Biochemist: The target is a bacterial carbonic anhydrase: MRFCTVINCMDGRVQLPVIQYLQNRFNCEYVDVISEPGPNRILAEQTDSTLIASILSRLTISVDKHQSRQIAVVGHHDCAGNPVSKETQLEHLHKAVQFIARRYPEHTVIGLWVDENWRVEEVC

The starting design is a 65-residue minibinder: QRVQELSVEELARLAEEFYRRHGEESEEMRDGAEMFEMYRRSRSPALRRVLVRKLREQIAEYLRQ

This is the structural model for those sequences.
Amino acid sequence: MRFCTVINCMDGRVQLPVIQYLQNRFNCEYVDVISEPGPNRILAEQTDSTLIASILSRLTISVDKHQSRQIAVVGHHDCAGNPVSKETQLEHLHKAVQFIARRYPEHTVIGLWVDENWRVEEVC
Amino acid sequence: QRVQELSVEELARLAEEFYRRHGEESEEMRDGAEMFEMYRRSRSPALRRVLVRKLREQIAEYLRQ
């Protein structure tokens, strides 16, 4: 059984598109989901240390228990938890990816953008 | 020369040398070096535009010191 991990928004519109993208991209059967409102902002701004520790704890469970070696972080169009321009969301997203990659240096970490048509682009 | 006047191609050449020399001087410079590597790998025009702007800003600020 092959697992990967996604730190995704809780928005229902992006769940299936992101899962389906990752299953194909990483050739994984299962995608462990860590869900937050606007996780790219949360990880980029670093203002809620308790929430960040919770995200990392859940990510570590996926890595340790399921042997996940491939991680994605998601930003998306019309995100209530991050209601800013696409440009600003991409600033958050690259920072979020860098933050996770530093902490999991042996893992593949990618950033995904889900556009206004709910299509997934791997941006970093 | 003004960093803000460089083409994207010229900026990328400068950034390669700049982060080779300075990329380990601080956490901020290491973040910039990682950002430059992300720029090189990305095929997303939108993300590349964001990263070019941030690279220019960091390099320009460093050189003003």

How does it sit?

Structural biologist: Its second and third helices and their connecting loop face the target. Binder Met35, Met38, Leu47 and Leu51 cover a patch formed by target His94, Val97, Val123 and Cys124. Binder Asp31 and Glu34 pair with target Arg102, and binder Arg53 with target Glu87 and Glu91, while the loop hydrogen-bonds to a target strand. All structures and outcomes here are computed, not measured, and may be mistaken.

Biochemist: What does mutating binder leucine 47 to glutamate do?

Structural biologist: Predicted affinity falls sharply. Leucine rests against target Val123 and Cys124, and the variant cannot be placed reliably. Burying a charge on that nonpolar surface is probably costly.

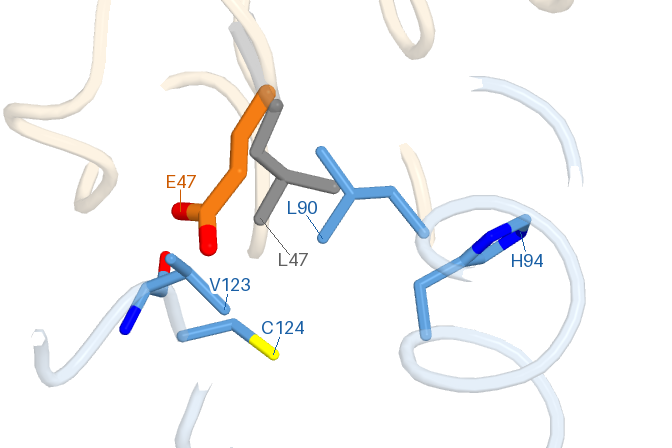
Leucine 47 (gray) to glutamate (orange), overlaid on the template pose, with target Leu90, His94, Val123 and Cys124 (blue). Throughout, dashed lines are the polar contacts of just the one model drawn; the description keeps to bonds found in a majority of the models.

Biochemist: And glutamate 34 to lysine?

Structural biologist: Predicted binding is greatly reduced. Glutamate forms a salt bridge with target Arg102, so lysine presumably turns attraction into repulsion, though its own position is uncertain.

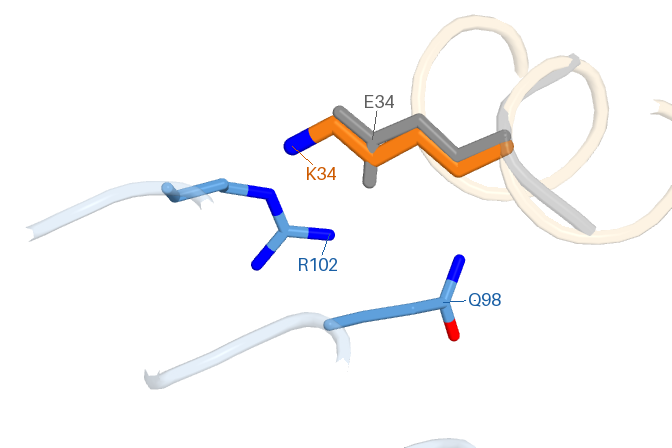
Glutamate 34 to lysine, overlaid on the template pose, with target Gln98 and Arg102.

Biochemist: Leucine 47 to tyrosine?

Structural biologist: This is computed to be strongly unfavorable. No dependable arrangement replaces leucine's packing on target Val123 and Cys124. Either the ring or its hydroxyl could be responsible.

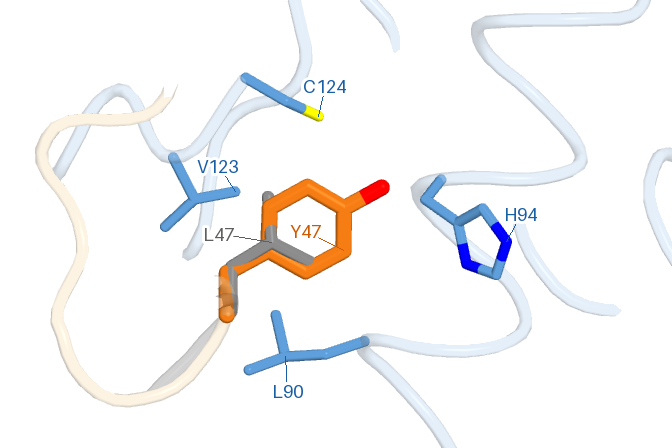
Leucine 47 to tyrosine, overlaid on the template pose, with target Val123 and Cys124.

Biochemist: In the loop, serine 42 to valine?

Structural biologist: Predicted affinity falls steeply, and the docking becomes uncertain. Serine hydrogen-bonds to the backbone of target Val123, which valine's side chain cannot do.

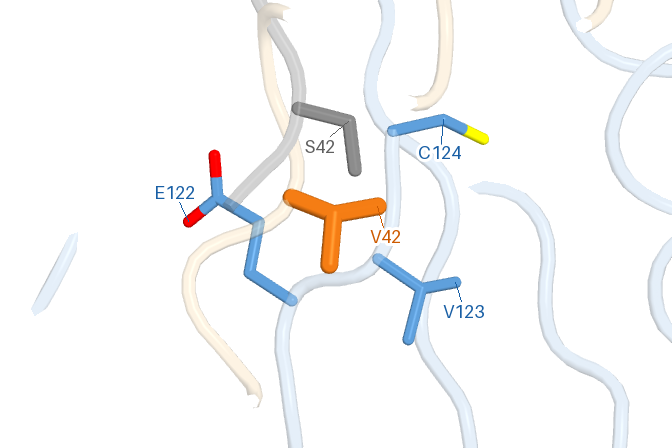
Serine 42 to valine, with target Glu122, Val123 and Cys124.

Biochemist: What about lysine 54 to aspartate?

Structural biologist: Predicted binding is much reduced, with no clear bound arrangement. Lysine lies against target His94, close to the like charge of Lys95. Aspartate may be too short to pack there, and target Glu91 may repel it.

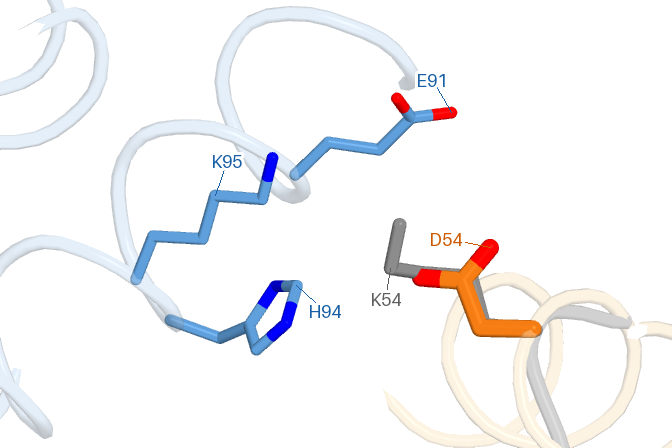
Lysine 54 to aspartate, overlaid on the template pose, with target Glu91, His94 and Lys95.

Biochemist: Glutamate 34 to arginine?

Structural biologist: The mutation is computed to be highly unfavorable, leaving the binder's placement unresolved. As with lysine, a positive charge replaces the partner of target Arg102, which suggests that charge is the problem.

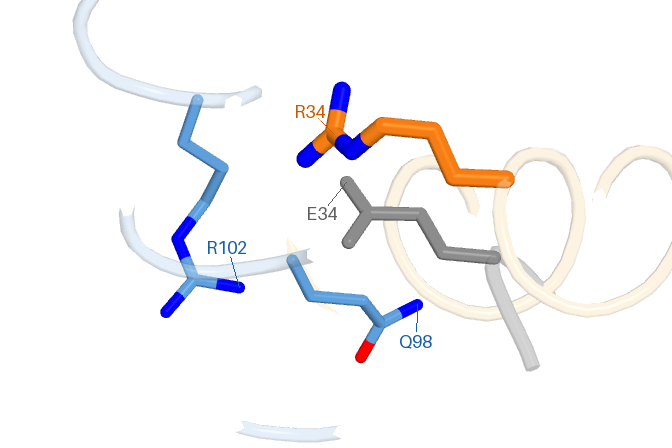
Glutamate 34 to arginine, with target Gln98 and Arg102.

Biochemist: Leucine 47 to phenylalanine?

Structural biologist: Predicted affinity rises, and this becomes the template, the design that subsequent mutations build on. The ring keeps target Val123 and Cys124 and also reaches Leu90 and His94, while binder Val50 gains contact with target Leu90. Since a ring fits, tyrosine's difficulty probably lies in accommodating its hydroxyl.

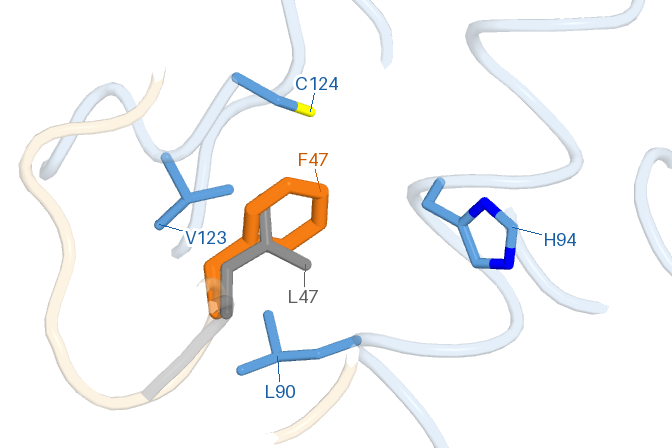
Leucine 47 to phenylalanine, with target Leu90, His94, Val123 and Cys124.

Biochemist: Next to it, alanine 46 to aspartate?

Structural biologist: Predicted binding is improved, so Asp46 joins the template. Alanine only grazes target Lys86 and Leu90, whereas aspartate lies against Lys86 and forms a salt bridge with it. That apparently outweighs binder Lys54 losing its contact with target His94.

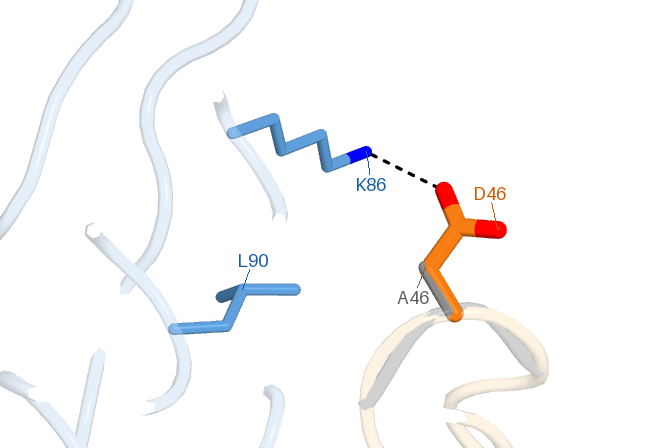
Alanine 46 to aspartate, with target Lys86 and Leu90.

Biochemist: Serine 44 to threonine?

Structural biologist: Predicted affinity falls a long way. Serine hydrogen-bonds to target Glu121 and touches Val123. Threonine keeps a hydroxyl, but its extra methyl may crowd the loop; without a trustworthy structure, the contacts cannot settle that.

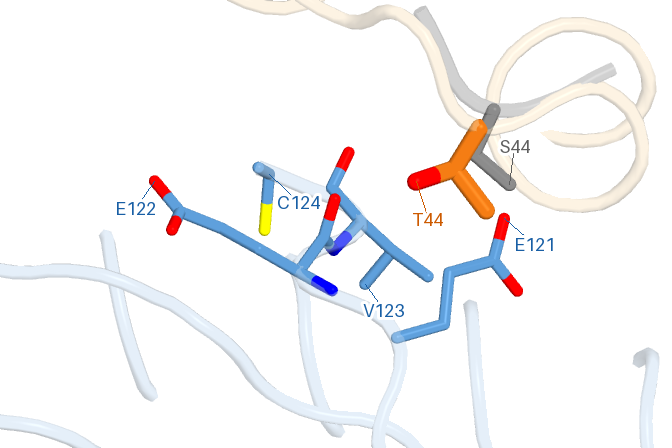
Serine 44 to threonine, overlaid on the template pose, with target Glu121 and Val123.

Biochemist: How does the trial of serine 42 to asparagine go?

Structural biologist: It is computed to be very unfavorable, and the complex is poorly defined. Asparagine can form hydrogen bonds, but is probably too long to reproduce serine's bond to the target Val123 backbone.

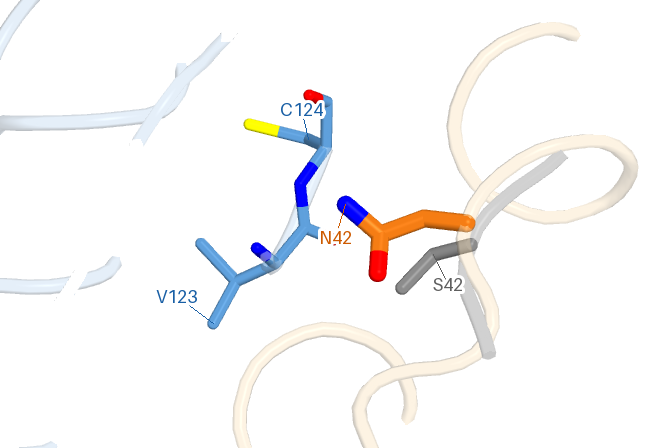
Serine 42 to asparagine, overlaid on the template pose, with target Val123 and Cys124.

Biochemist: Lysine 54 to leucine?

Structural biologist: Predicted affinity rises, and the template takes on Leu54. The positive charge beside target Lys95 disappears, leucine settles against target Glu91, and binder Glu34 gains packing against target Gln98. Given the aspartate result, the benefit seems to come from relieving repulsion with a neutral side chain long enough to pack.

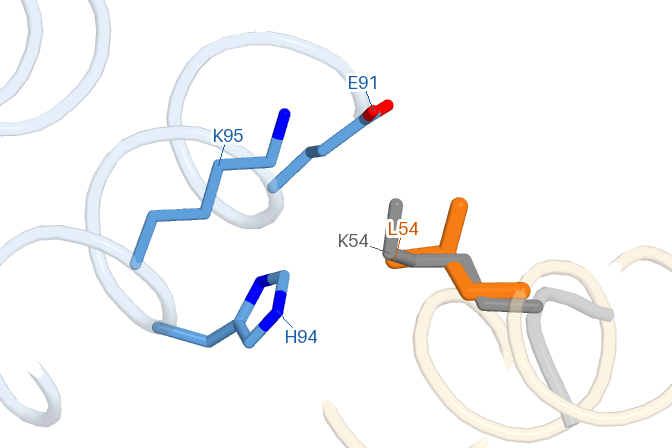
Lysine 54 to leucine, with target Glu91, His94 and Lys95.

Biochemist: Serine 44 to methionine?

Structural biologist: Predicted binding is reduced, so serine stays. Methionine still touches target Val123 and adds Leu90 and Trp113, but gives up the hydrogen bond to Glu121. The extra nonpolar contact apparently does not repay that loss.

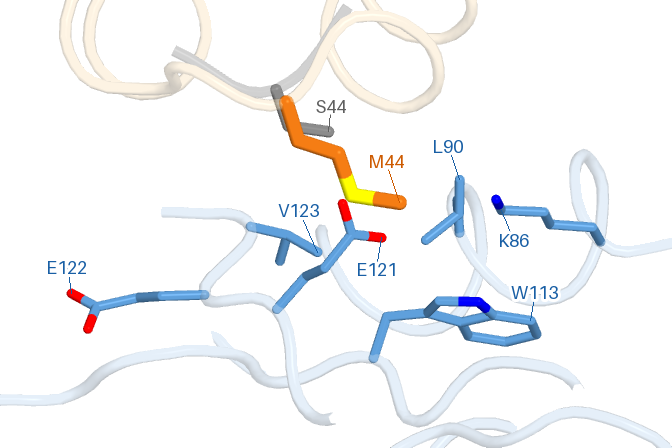
Serine 44 to methionine, with target Leu90, Trp113, Glu121 and Val123.

Biochemist: Leucine 54 to valine?

Structural biologist: There is a large fall in predicted affinity. Leucine reaches target Glu91, while valine makes no consistent contact, although binder Met38 picks up target Cys124. Valine is shorter and less suited to a helix, and both may matter.

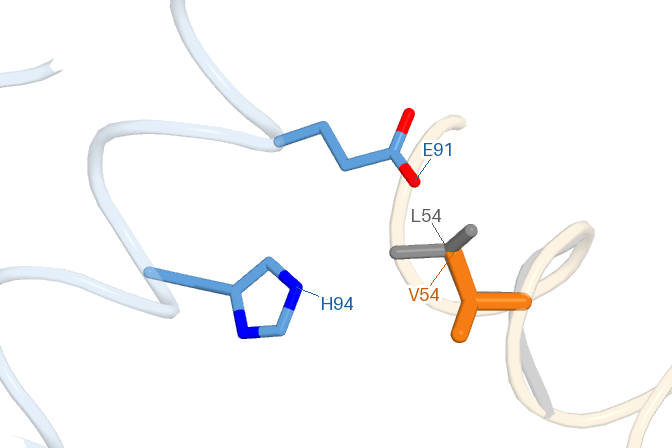
Leucine 54 to valine, with target Glu91 and His94.

Biochemist: Valine 50 to phenylalanine?

Structural biologist: That is computed to be strongly unfavorable, with no convincing fit to the target. Valine nestles among target Glu87, Leu90 and Glu91, where a ring probably lacks room.

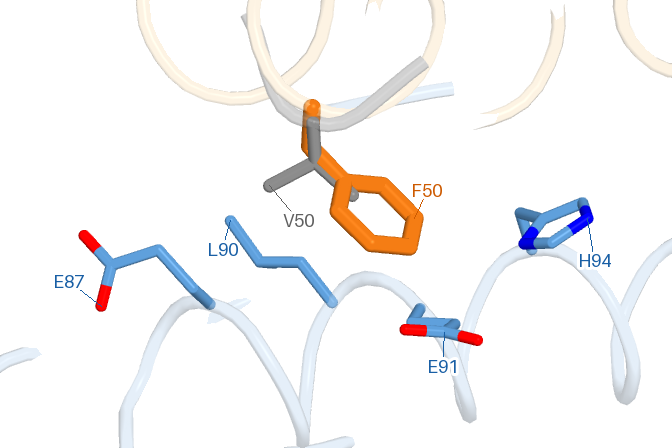
Valine 50 to phenylalanine, overlaid on the template pose, with target Glu87, Leu90 and Glu91.

Biochemist: Aspartate 46 to tryptophan?

Structural biologist: Predicted binding is severely reduced, and the binder's orientation is in doubt. Tryptophan cannot keep the salt bridge to target Lys86, and its bulk may also interfere.

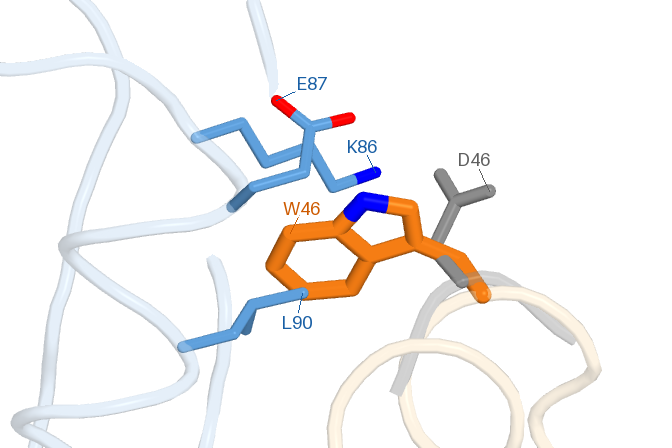
Aspartate 46 to tryptophan, overlaid on the template pose, with target Lys86, Glu87 and Leu90.

Biochemist: Serine 42 to glutamate?

Structural biologist: Predicted affinity falls sharply, and no reliable complex emerges. Glutamate cannot donate a hydrogen bond to the target Val123 backbone. Together with valine and asparagine, it suggests that both serine's small size and its hydroxyl matter.

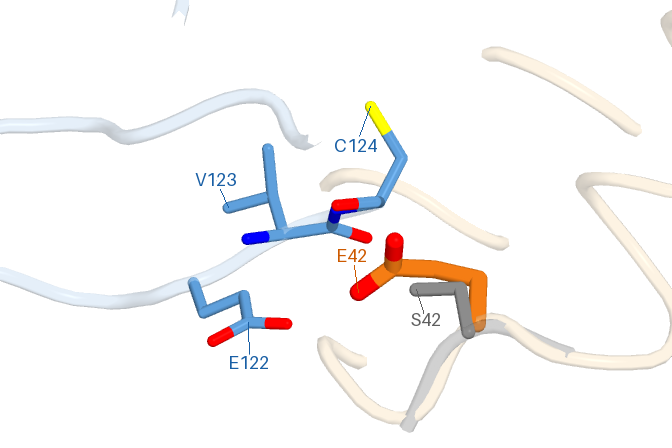
Serine 42 to glutamate, overlaid on the template pose, with target Glu122, Val123 and Cys124.

Biochemist: Which design ranks best overall?

Structural biologist: The one combining leucine 47 to phenylalanine, alanine 46 to aspartate and lysine 54 to leucine. Its predicted binding is greatly improved over the start, and its interface is modelled with confidence.

Its sequence is: QRVQELSVEELARLAEEFYRRHGEESEEMRDGAEMFEMYRRSRSPDFRRVLVRLLREQIAEYLRQ

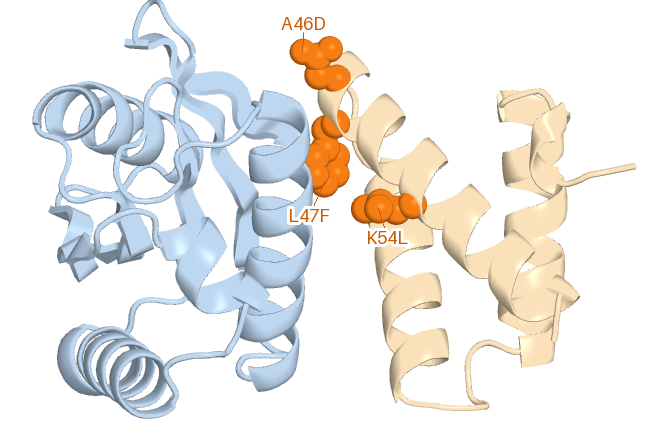
The final complex, with the target pale blue, the binder pale orange, and binder Asp46, Phe47 and Leu54 as orange spheres.

Biochemist: So what does this target want from a binder?

Structural biologist: The predictions favor a nonpolar center. Binder Phe47 spans target Leu90, His94, Val123 and Cys124, with binder Met35, Met38 and Leu51 also gathered around that histidine. Alongside, binder position 50 suits a compact valine, and 54 a neutral side chain with leucine's reach.

Around the center, they favor complementary charges: binder Asp46 with target Lys86, binder Arg53 with target Glu91, and binder Glu27 and Asp31 with target Arg102. Nearby, binder Glu34 now hydrogen-bonds to target Gln98. The binder's loop does best with serines at 42 and 44, bonding to the target's Val123 backbone and Glu121.

In the binder, they disfavor positive charge at 34, a charge or hydroxyl at 47, bulky rings at 46 or 50, short or charged side chains at 54, and larger replacements for either loop serine.